# Antibody Fv variants against the NrdR ATP-cone domain

Target, the ATP-cone domain of the transcriptional repressor NrdR from *Deinococcus radiodurans*: LMVVKRSGVREAFNPDKLLRGLALASEKRPVEEAALRTFAYSFEDEVQGGEIPTEEIGRRAMTFLRPLDDVAYIRFASVYRDFDSLER

Starting Fv, with heavy (HC) and light (LC) chains each numbered sequentially: VH: EVQLVQSGAEVKKPGASVKVSCKASGYLFAVHPMHWVRQAPGQGLEWIGGINFLFGTIKYRQKFQGRVTMTADTSTSTVYMELSSLRSEDTAVYYCARVGIDEERMTPIYGFDVWGQGTLVTVSS VL: DVQVTQSPSSLSASVGDRVTITCRSSQSALNSSGNNLLSWYLHKPGKAPQLLIYEASNRESGVPDRFSGSGSGTDFTLTISSLQPEDFATYYCMQSLGGPNTFGQGTKVEIK

Backbone model:
């Protein structure tokens, strides 16, 4: 599975990177680690096709977090908008 | 204790619908996908479909597309499978089954580790 | 569509025998993370199926050591090292890669 960034750059999907972003958003929140890990490591199997835009990854992660915890959802929305900057 | 408890046996006429329930207890309901599998008399196991709650996705085997509907009530930790336009060939034991998580790595195993007791659905004229 | 074929369809064996059942998938079960999405189940009449092996070779908790799984890609094997009276059952493999789950047709193991 290849991630397509806004710049057009392609990179392999990394479930650990997604999990780290979810974990940061969920720090000190009542969110089960099993849910975060299961979402991140199941993600590739839930995506059809060989490519996914970075924005779609973020959208799906926010949809996942919304029913779990409003604060984690809001934090993730802020962090994920700057996800390319976290890679620096 | 992790349990999946299904609704009781059903007898139906051809053309009717059946709705089987599966109530989960003892675990984080939304973390584990739930699937349905059946076995007709003298036949092997046949996967029908499943729900992944974390992604909000539902998948059905193509032969059941259009006749099966799976729903859930998260407030009661219950999954439902409804099969319409029943035929005698739909006579089977229907099982719900959850997808497990490896206890050491805390990630999905892509296998059904806990099963309901089964619900016999008999379709007869 | 994925086709999953088990061999043999049935067998008879004595207590203490080594039993080997094979499972062949028309498409690879190996995902991009290097995991084989192939599981094995035991099913007795009147009871729910029981998971034995997940991801080709990992034994489920509570499953006796005599059960082992091996293989990768399209070819997989379940081995029962010393058959016990309680192992009389039908065994199924299931391939899970790609969304739909596909069971093999089953292998009936009968005790002589």
């Amino acid at each position: 599975l290849m991630v397509v960034k806004r710049s057009g750059v392609r990179e392999a999907f990394n479930p650990d990177k997604l999990l780290r972003g979810l974990a940061l958003a969920s720090e000190k929140r009542p969110v089960e680690e099993a849910a975060l890990r299961t979402f991140a490591y199941s993600f590739e199997d839930e995506v059809q096709g060989g490519e996914i835009p970075t924005e779609e990854i973020g959208r799906r992660a926010m949809t996942f977090l919304r029913p779990l915890d409003d604060v984690a959802y809001i934090r993730f929305a802020s962090v994920y908008r700057d996800f390319d900057s976290l890679e620096r | 204790e992790v349990q999946l408890v299904q609704s009781g046996a059903e007898v139906k006429k051809p053309g009717a619908s059946v709705k089987v329930s599966c109530k989960a207890s003892g675990y984080l309901f939304a973390v584990h996908p739930m699937h349905w599998v059946r076995q007709a008399p003298g036949q092997g196991l046949e996967w029908i479909g499943g729900i992944n709650f974390l992604f909000g996705t539902i998948k059905y085997r193509q032969k059941f597309q259009g006749r099966v509907t799976m729903t859930a009530d998260t407030s009661t930790s219950t999954v439902y499978m409804e099969l319409s336009s029943l035929r005698s060939e739909d006579t089977a034991v229907y099982y719900c089954a959850r997808v497990g998580i490896d206890e050491e790595r805390m990630t999905p195993i892509y296998g059904f580790d806990v099963w309901g007791q089964g619900t016999l659905v008999t379709v007869s004229s | 569509d994925v086709q999953v074929t088990q061999s043999p369809s049935s067998l008879s064996a004595s207590v203490g025998d080594r039993v080997t059942i094979t499972c062949r998938s028309s498409q690879s079960a190996l995902n991009s993370s290097g995991n084989n999405l192939l599981s094995w189940y035991l099913h007795k009449p009147g009871k729910a199926p029981q998971l034995l092996i997940y991801e080709a070779s990992n034994r489920e908790s509570g499953v006796p050591d005599r059960f082992s799984g091996s293989g990768s890609g399209t070819d997989f094997t379940l081995t029962i090292s010393s058959l016990q009276p309680e192992d009389f059952a039908t065994y199924y493999c299931m391939q899970s890669l790609g969304g739909p789950n596909t069971f093999g047709q089953g292998t009936k193991v009968e005790i002589k």

All structures and changes in binding described here are computed predictions, not measurements.

## Design 1: HC L54Y and HC Y110R

This variant is predicted to be a worse binder than the template, here the starting Fv. In the template, HC L54 rests against target T38, F39 and F64, and HC Y110 hydrogen-bonds to target D45. The variant cannot be placed reliably. Tyrosine may crowd the hydrophobic patch, or arginine may fit poorly despite its complementary charge, but the effects cannot be separated.

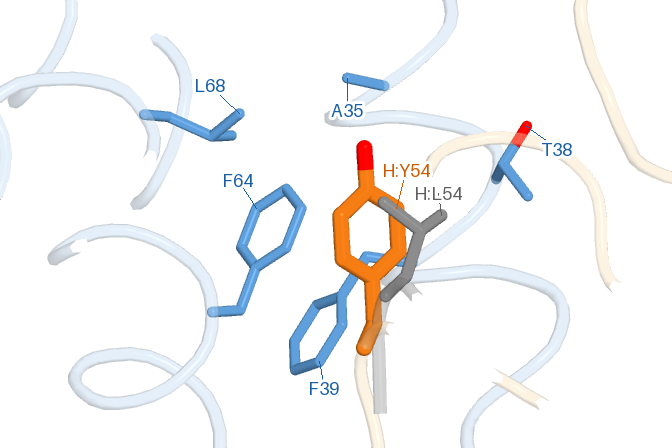
HC L54Y, with the old side chain in gray, the new one in orange and target A35, T38, F39, F64 and L68 in blue. Dashes in these pictures mark polar contacts in a single prediction; the text counts only contacts that most of the models share.

## Design 2: HC R105S

Following HC R105S, predicted affinity decreases relative to the template. HC R105, in CDR-H3, hydrogen-bonds through its backbone to target R37. Serine could in principle do the same, and its pose is uncertain, so the contacts do not explain the loss.

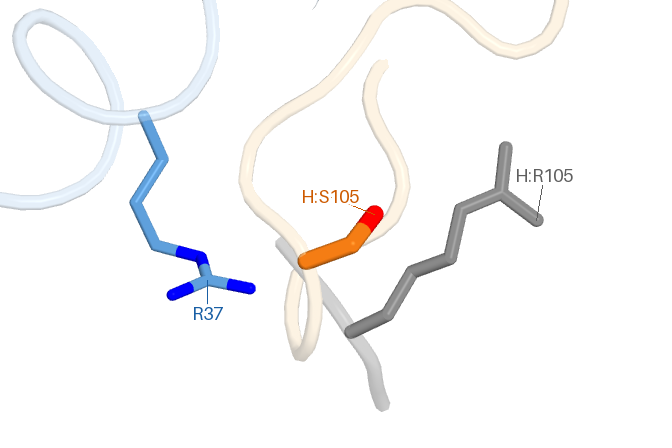
HC R105S near target R37, with the variant laid onto the template's pose.

## Design 3: LC S32K

With LC S32K, the modelled interface binds better. The CDR-L1 serine hydrogen-bonds to target E44, whereas lysine lies against E44 and bonds to the backbone of target E44 and V47. LC N31 also gains contact with target D45. The longer, positive side chain plausibly suits the carbonyls at this acidic helix end. This design becomes the template.

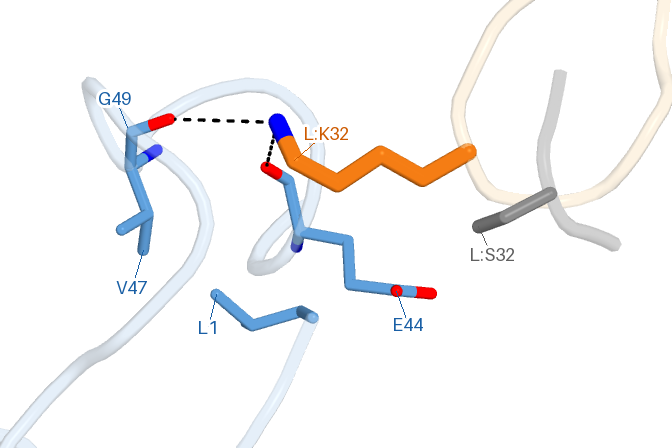
LC S32K with target L1, E44, V47 and G49.

## Design 4: HC V31I

The HC V31I variant is expected to be about as good a binder as the template. Valine, in CDR-H1, touches target A35 and T38, while isoleucine touches A34 and A35. LC K32 gains a hydrogen bond to the target G49 backbone, and HC P108 loses contact with target T38. The extra carbon seems only to redistribute contacts, and the mutation is not kept.

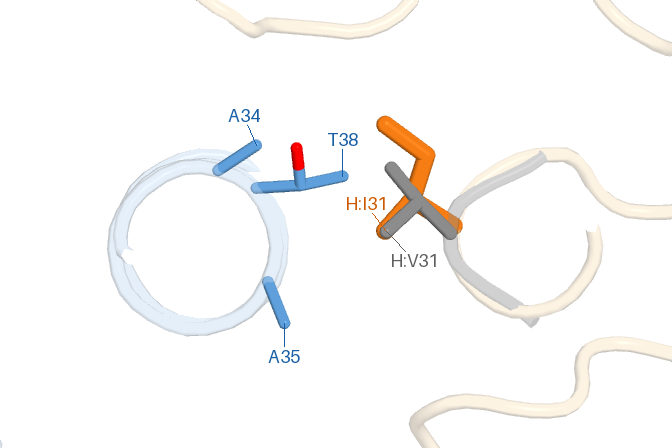
HC V31I with target A34, A35 and T38.

## Design 5: HC M106V and LC K32Y

Computed affinity falls far below the template's after these mutations. HC M106 ordinarily lies against target A34 and R37, and LC K32 bonds to the target backbone at E44 and V47. No dependable pose emerges for the variant. Branched valine may lack methionine's reach, and tyrosine may be too bulky for the helix end; either could be responsible.

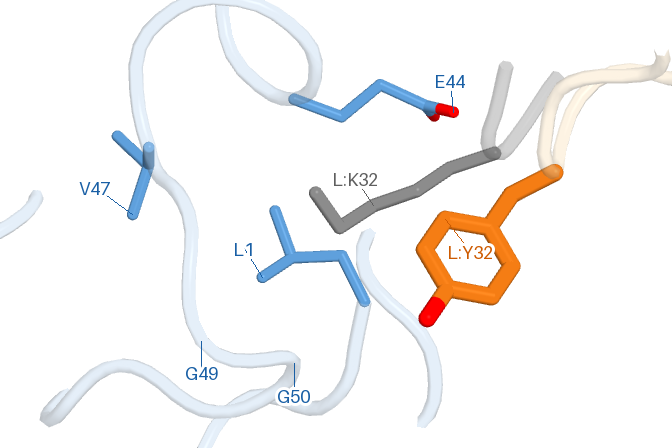
LC K32Y with target L1, E44, V47, G49 and G50.

## Design 6: HC V31F and HC T107S

With this pair, the interface is predicted to bind far worse than the template's. Beforehand, HC V31 meets target A35 and T38, and HC T107 meets target Y41; the new contacts are unresolved. Phenylalanine may overfill a site that accepts valine or isoleucine, while serine lacks a methyl group that could rest on the tyrosine ring. Neither mutation is tested alone.

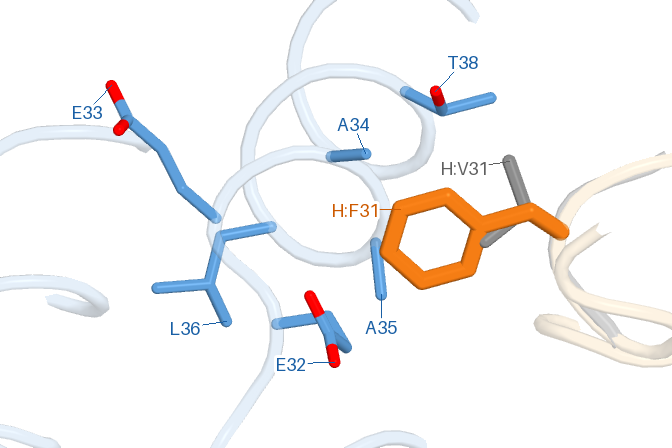
HC V31F superimposed on the template's pose, with target E32, E33, A34, A35, L36 and T38.

## Design 7: HC L28F and HC N52D

This variant is modelled as a much worse binder than the template. There, HC L28 contacts target E32 and HC N52 grazes target E46. The variant's binding geometry is uncertain. Aspartate would bring a negative charge close to E46, making repulsion plausible, although the larger ring at HC 28 may also contribute.

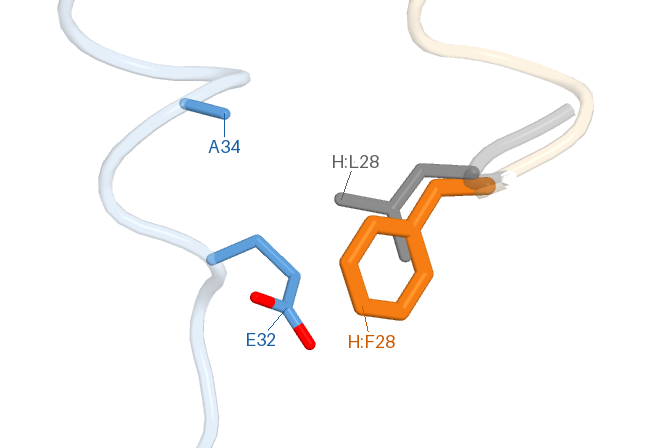
HC L28F laid onto the template's pose, with target E32 and A34.

## Design 8: HC F55L

Predicted affinity drops sharply from the template's following HC F55L. This CDR-H2 phenylalanine sits against target F39, S42, F43 and E46, along one face of a helix. Leucine yields no reliable pose. Because it is also hydrophobic, the loss suggests that the ring's size and flat shape matter beside the target's phenylalanines.

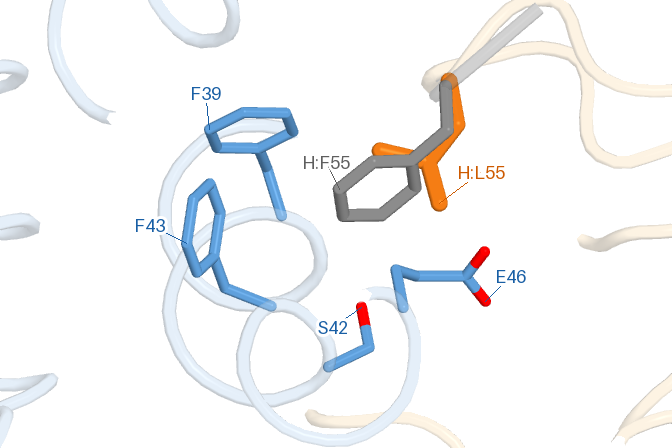
HC F55L superimposed on the template's pose, with target F39, S42, F43 and E46.

## Design 9: HC L28P and HC R105K

For this variant, the computed interface binds about as well as the template's. Proline gives up leucine's contact with target E32, while lysine preserves the backbone hydrogen bond to target R37. Given the loss with serine in design 2, length or positive charge may matter at HC 105, though the present mutations could offset each other. Neither is carried forward.

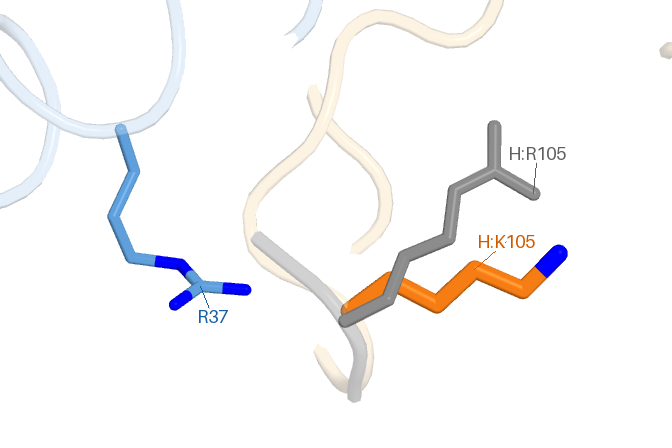
HC R105K with target R37.

## Design 10: HC F55L and HC P108Y

The double mutant is predicted to be a far worse binder than the template. It replaces both the ring beside target F39 and F43 and the CDR-H3 proline touching target T38 and S42, and its own contacts cannot be assigned. HC F55L alone already causes a large loss, so this design says little about HC P108Y.

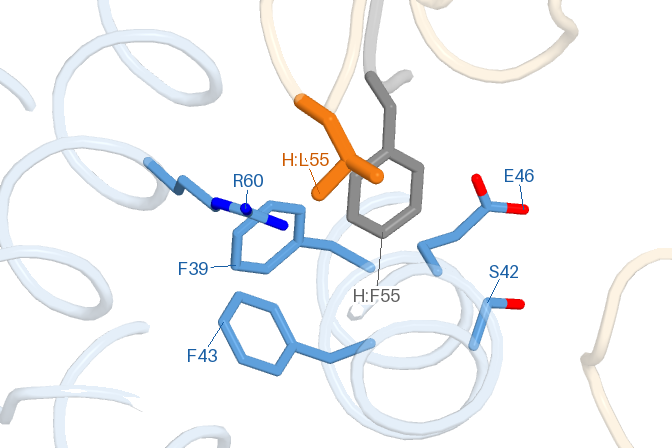
HC F55L with target F39, S42, F43, E46 and R60.

## Design 11: HC F55S and HC T57I

With the template as reference, modelled affinity decreases greatly after these mutations. Small, polar serine cannot cover the helix face as HC F55 does, and isoleucine replaces a threonine that only brushes target E46. The variant has no trustworthy pose. Loss of the ring is the likelier cause, but the effect of HC T57I is not isolated.

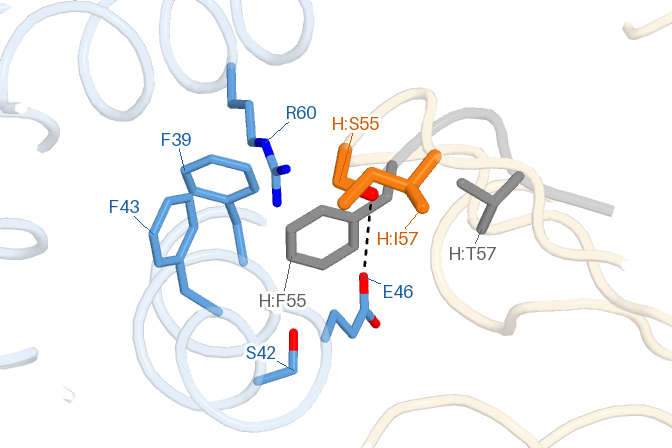
HC F55S and HC T57I with target F39, S42, F43, E46 and R60.

## Design 12: LC N35K and LC L37K

With both lysines, the interface is expected to bind better than the template's. Neither original CDR-L1 residue contacts the target consistently. Nor does LC K35 here, and LC K37 only just reaches target D45. HC P108 loses contact with target T38, and LC N31 with D45.

Direct contacts therefore do not explain the gain. Longer-range attraction to target E44, D45 and E46 is a possibility, with neither lysine individually credited. Both join LC S32K in the template.

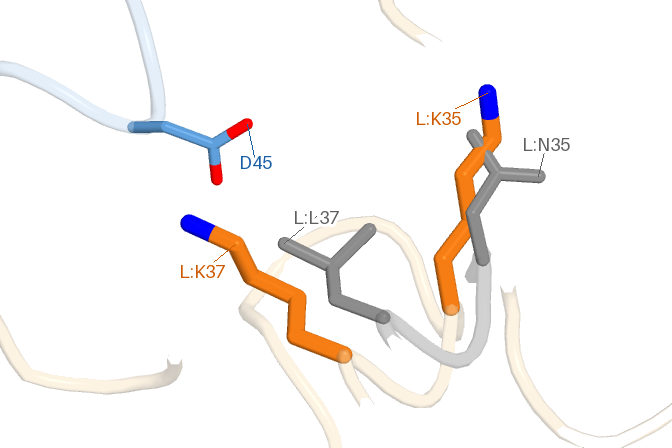
LC N35K and LC L37K with target D45.

## Design 13: HC F55N

The HC F55N variant is computed to be a much poorer binder than the new template. Phenylalanine still lies against target F39, S42, F43 and E46 in that template, whereas the variant cannot be positioned with confidence. A small polar amide is probably no substitute for aromatic packing, consistent with the leucine and serine variants.

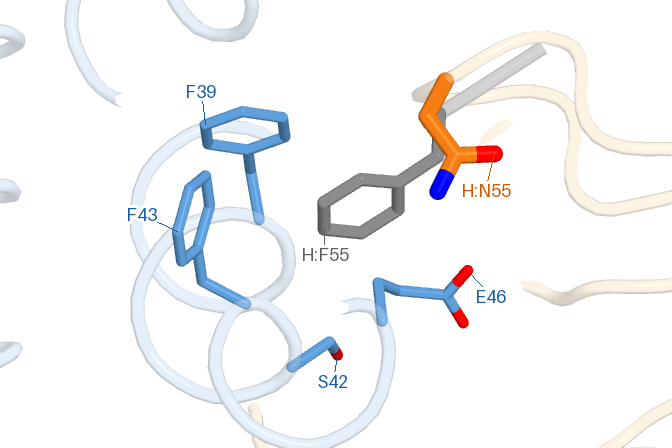
HC F55N laid onto the template's pose, with target F39, S42, F43 and E46.

## Design 14: LC K32M

Following LC K32M, predicted affinity stays near the template's. Lysine touches target L1 and E44 and bonds to the target V47 backbone; methionine keeps only the L1 contact. A long, flexible side chain may be sufficient here, perhaps because LC K35 and LC K37 now supply positive charge nearby. The template retains lysine.

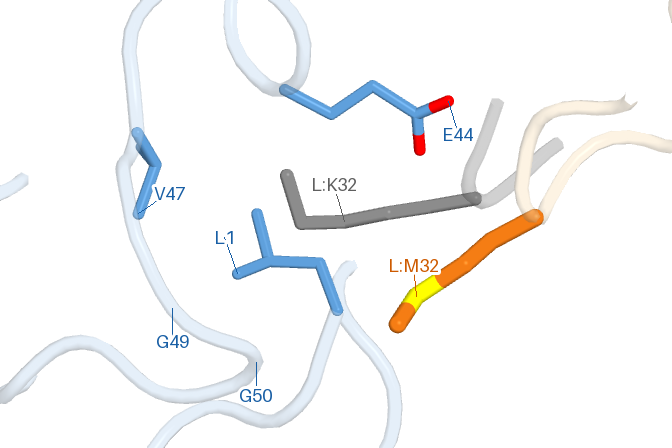
LC K32M with target L1, E44, V47, G49 and G50.

## Design 15: HC P108Y

With HC P108Y alone, the modelled interface binds better than the template's. Proline touches only target S42, whereas tyrosine spans target T38, S42 and E46 and makes a backbone hydrogen bond to S42. Elsewhere, HC I101 gains contact with T38, and hydrogen bonds form from HC Y110 to target E46 and from LC S33 to target D45.

The larger side chain appears to fill space along the helix, a benefit probably masked by HC F55L in design 10, although that template also differs in CDR-L1. The mutation is kept.

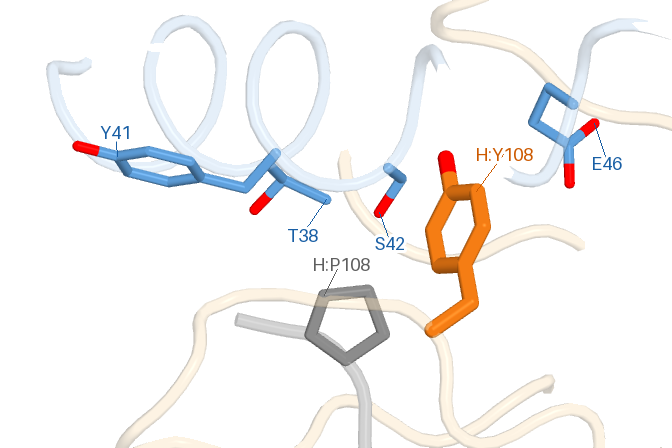
HC P108Y with target T38, Y41, S42 and E46.

## HC P108Y with LC S32K, N35K and L37K

Design 15 carries these four mutations and is the best overall, with far better predicted binding than the starting Fv.

Its sequence: VH: EVQLVQSGAEVKKPGASVKVSCKASGYLFAVHPMHWVRQAPGQGLEWIGGINFLFGTIKYRQKFQGRVTMTADTSTSTVYMELSSLRSEDTAVYYCARVGIDEERMTYIYGFDVWGQGTLVTVSS VL: DVQVTQSPSSLSASVGDRVTITCRSSQSALNKSGKNKLSWYLHKPGKAPQLLIYEASNRESGVPDRFSGSGSGTDFTLTISSLQPEDFATYYCMQSLGGPNTFGQGTKVEIK

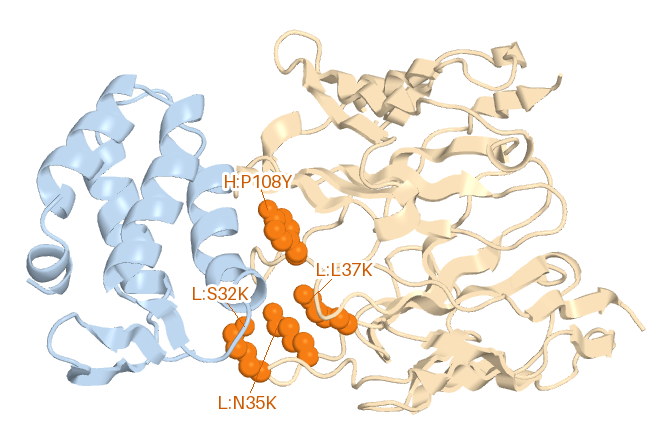
The whole final complex, with the target in pale blue, the binder in pale orange and side chains that differ from the start as orange spheres.

## What the predictions favor against this target

The predictions favor aromatic coverage of the target helix running through T38 to E46. HC F55, beside target F39 and F43, is the clearest requirement, and tyrosine outperforms proline at HC 108. HC L54, HC M106, HC T107 and HC Y110 add packing, although their replacements are tested only in pairs. Valine or isoleucine suits HC 31, and a long, basic residue appears preferable at HC 105.

Near the target's acidic E44 to E46 stretch, the models favor hydrogen-bond donors and positive charge in CDR-L1. In the final complex, LC K32 bonds to the target backbone, LC K35 forms a salt bridge with target D45, and HC N52 and HC Y110 bond to target E46. Methionine also serves at LC 32 once the neighboring lysines are present.

Above all, the predictions argue against removing the ring at HC 55. Paired mutations suggest, less firmly, avoiding aromatic bulk at HC 28, HC 31, HC 54 and LC 32, a negative charge at HC 52, and arginine at HC 110.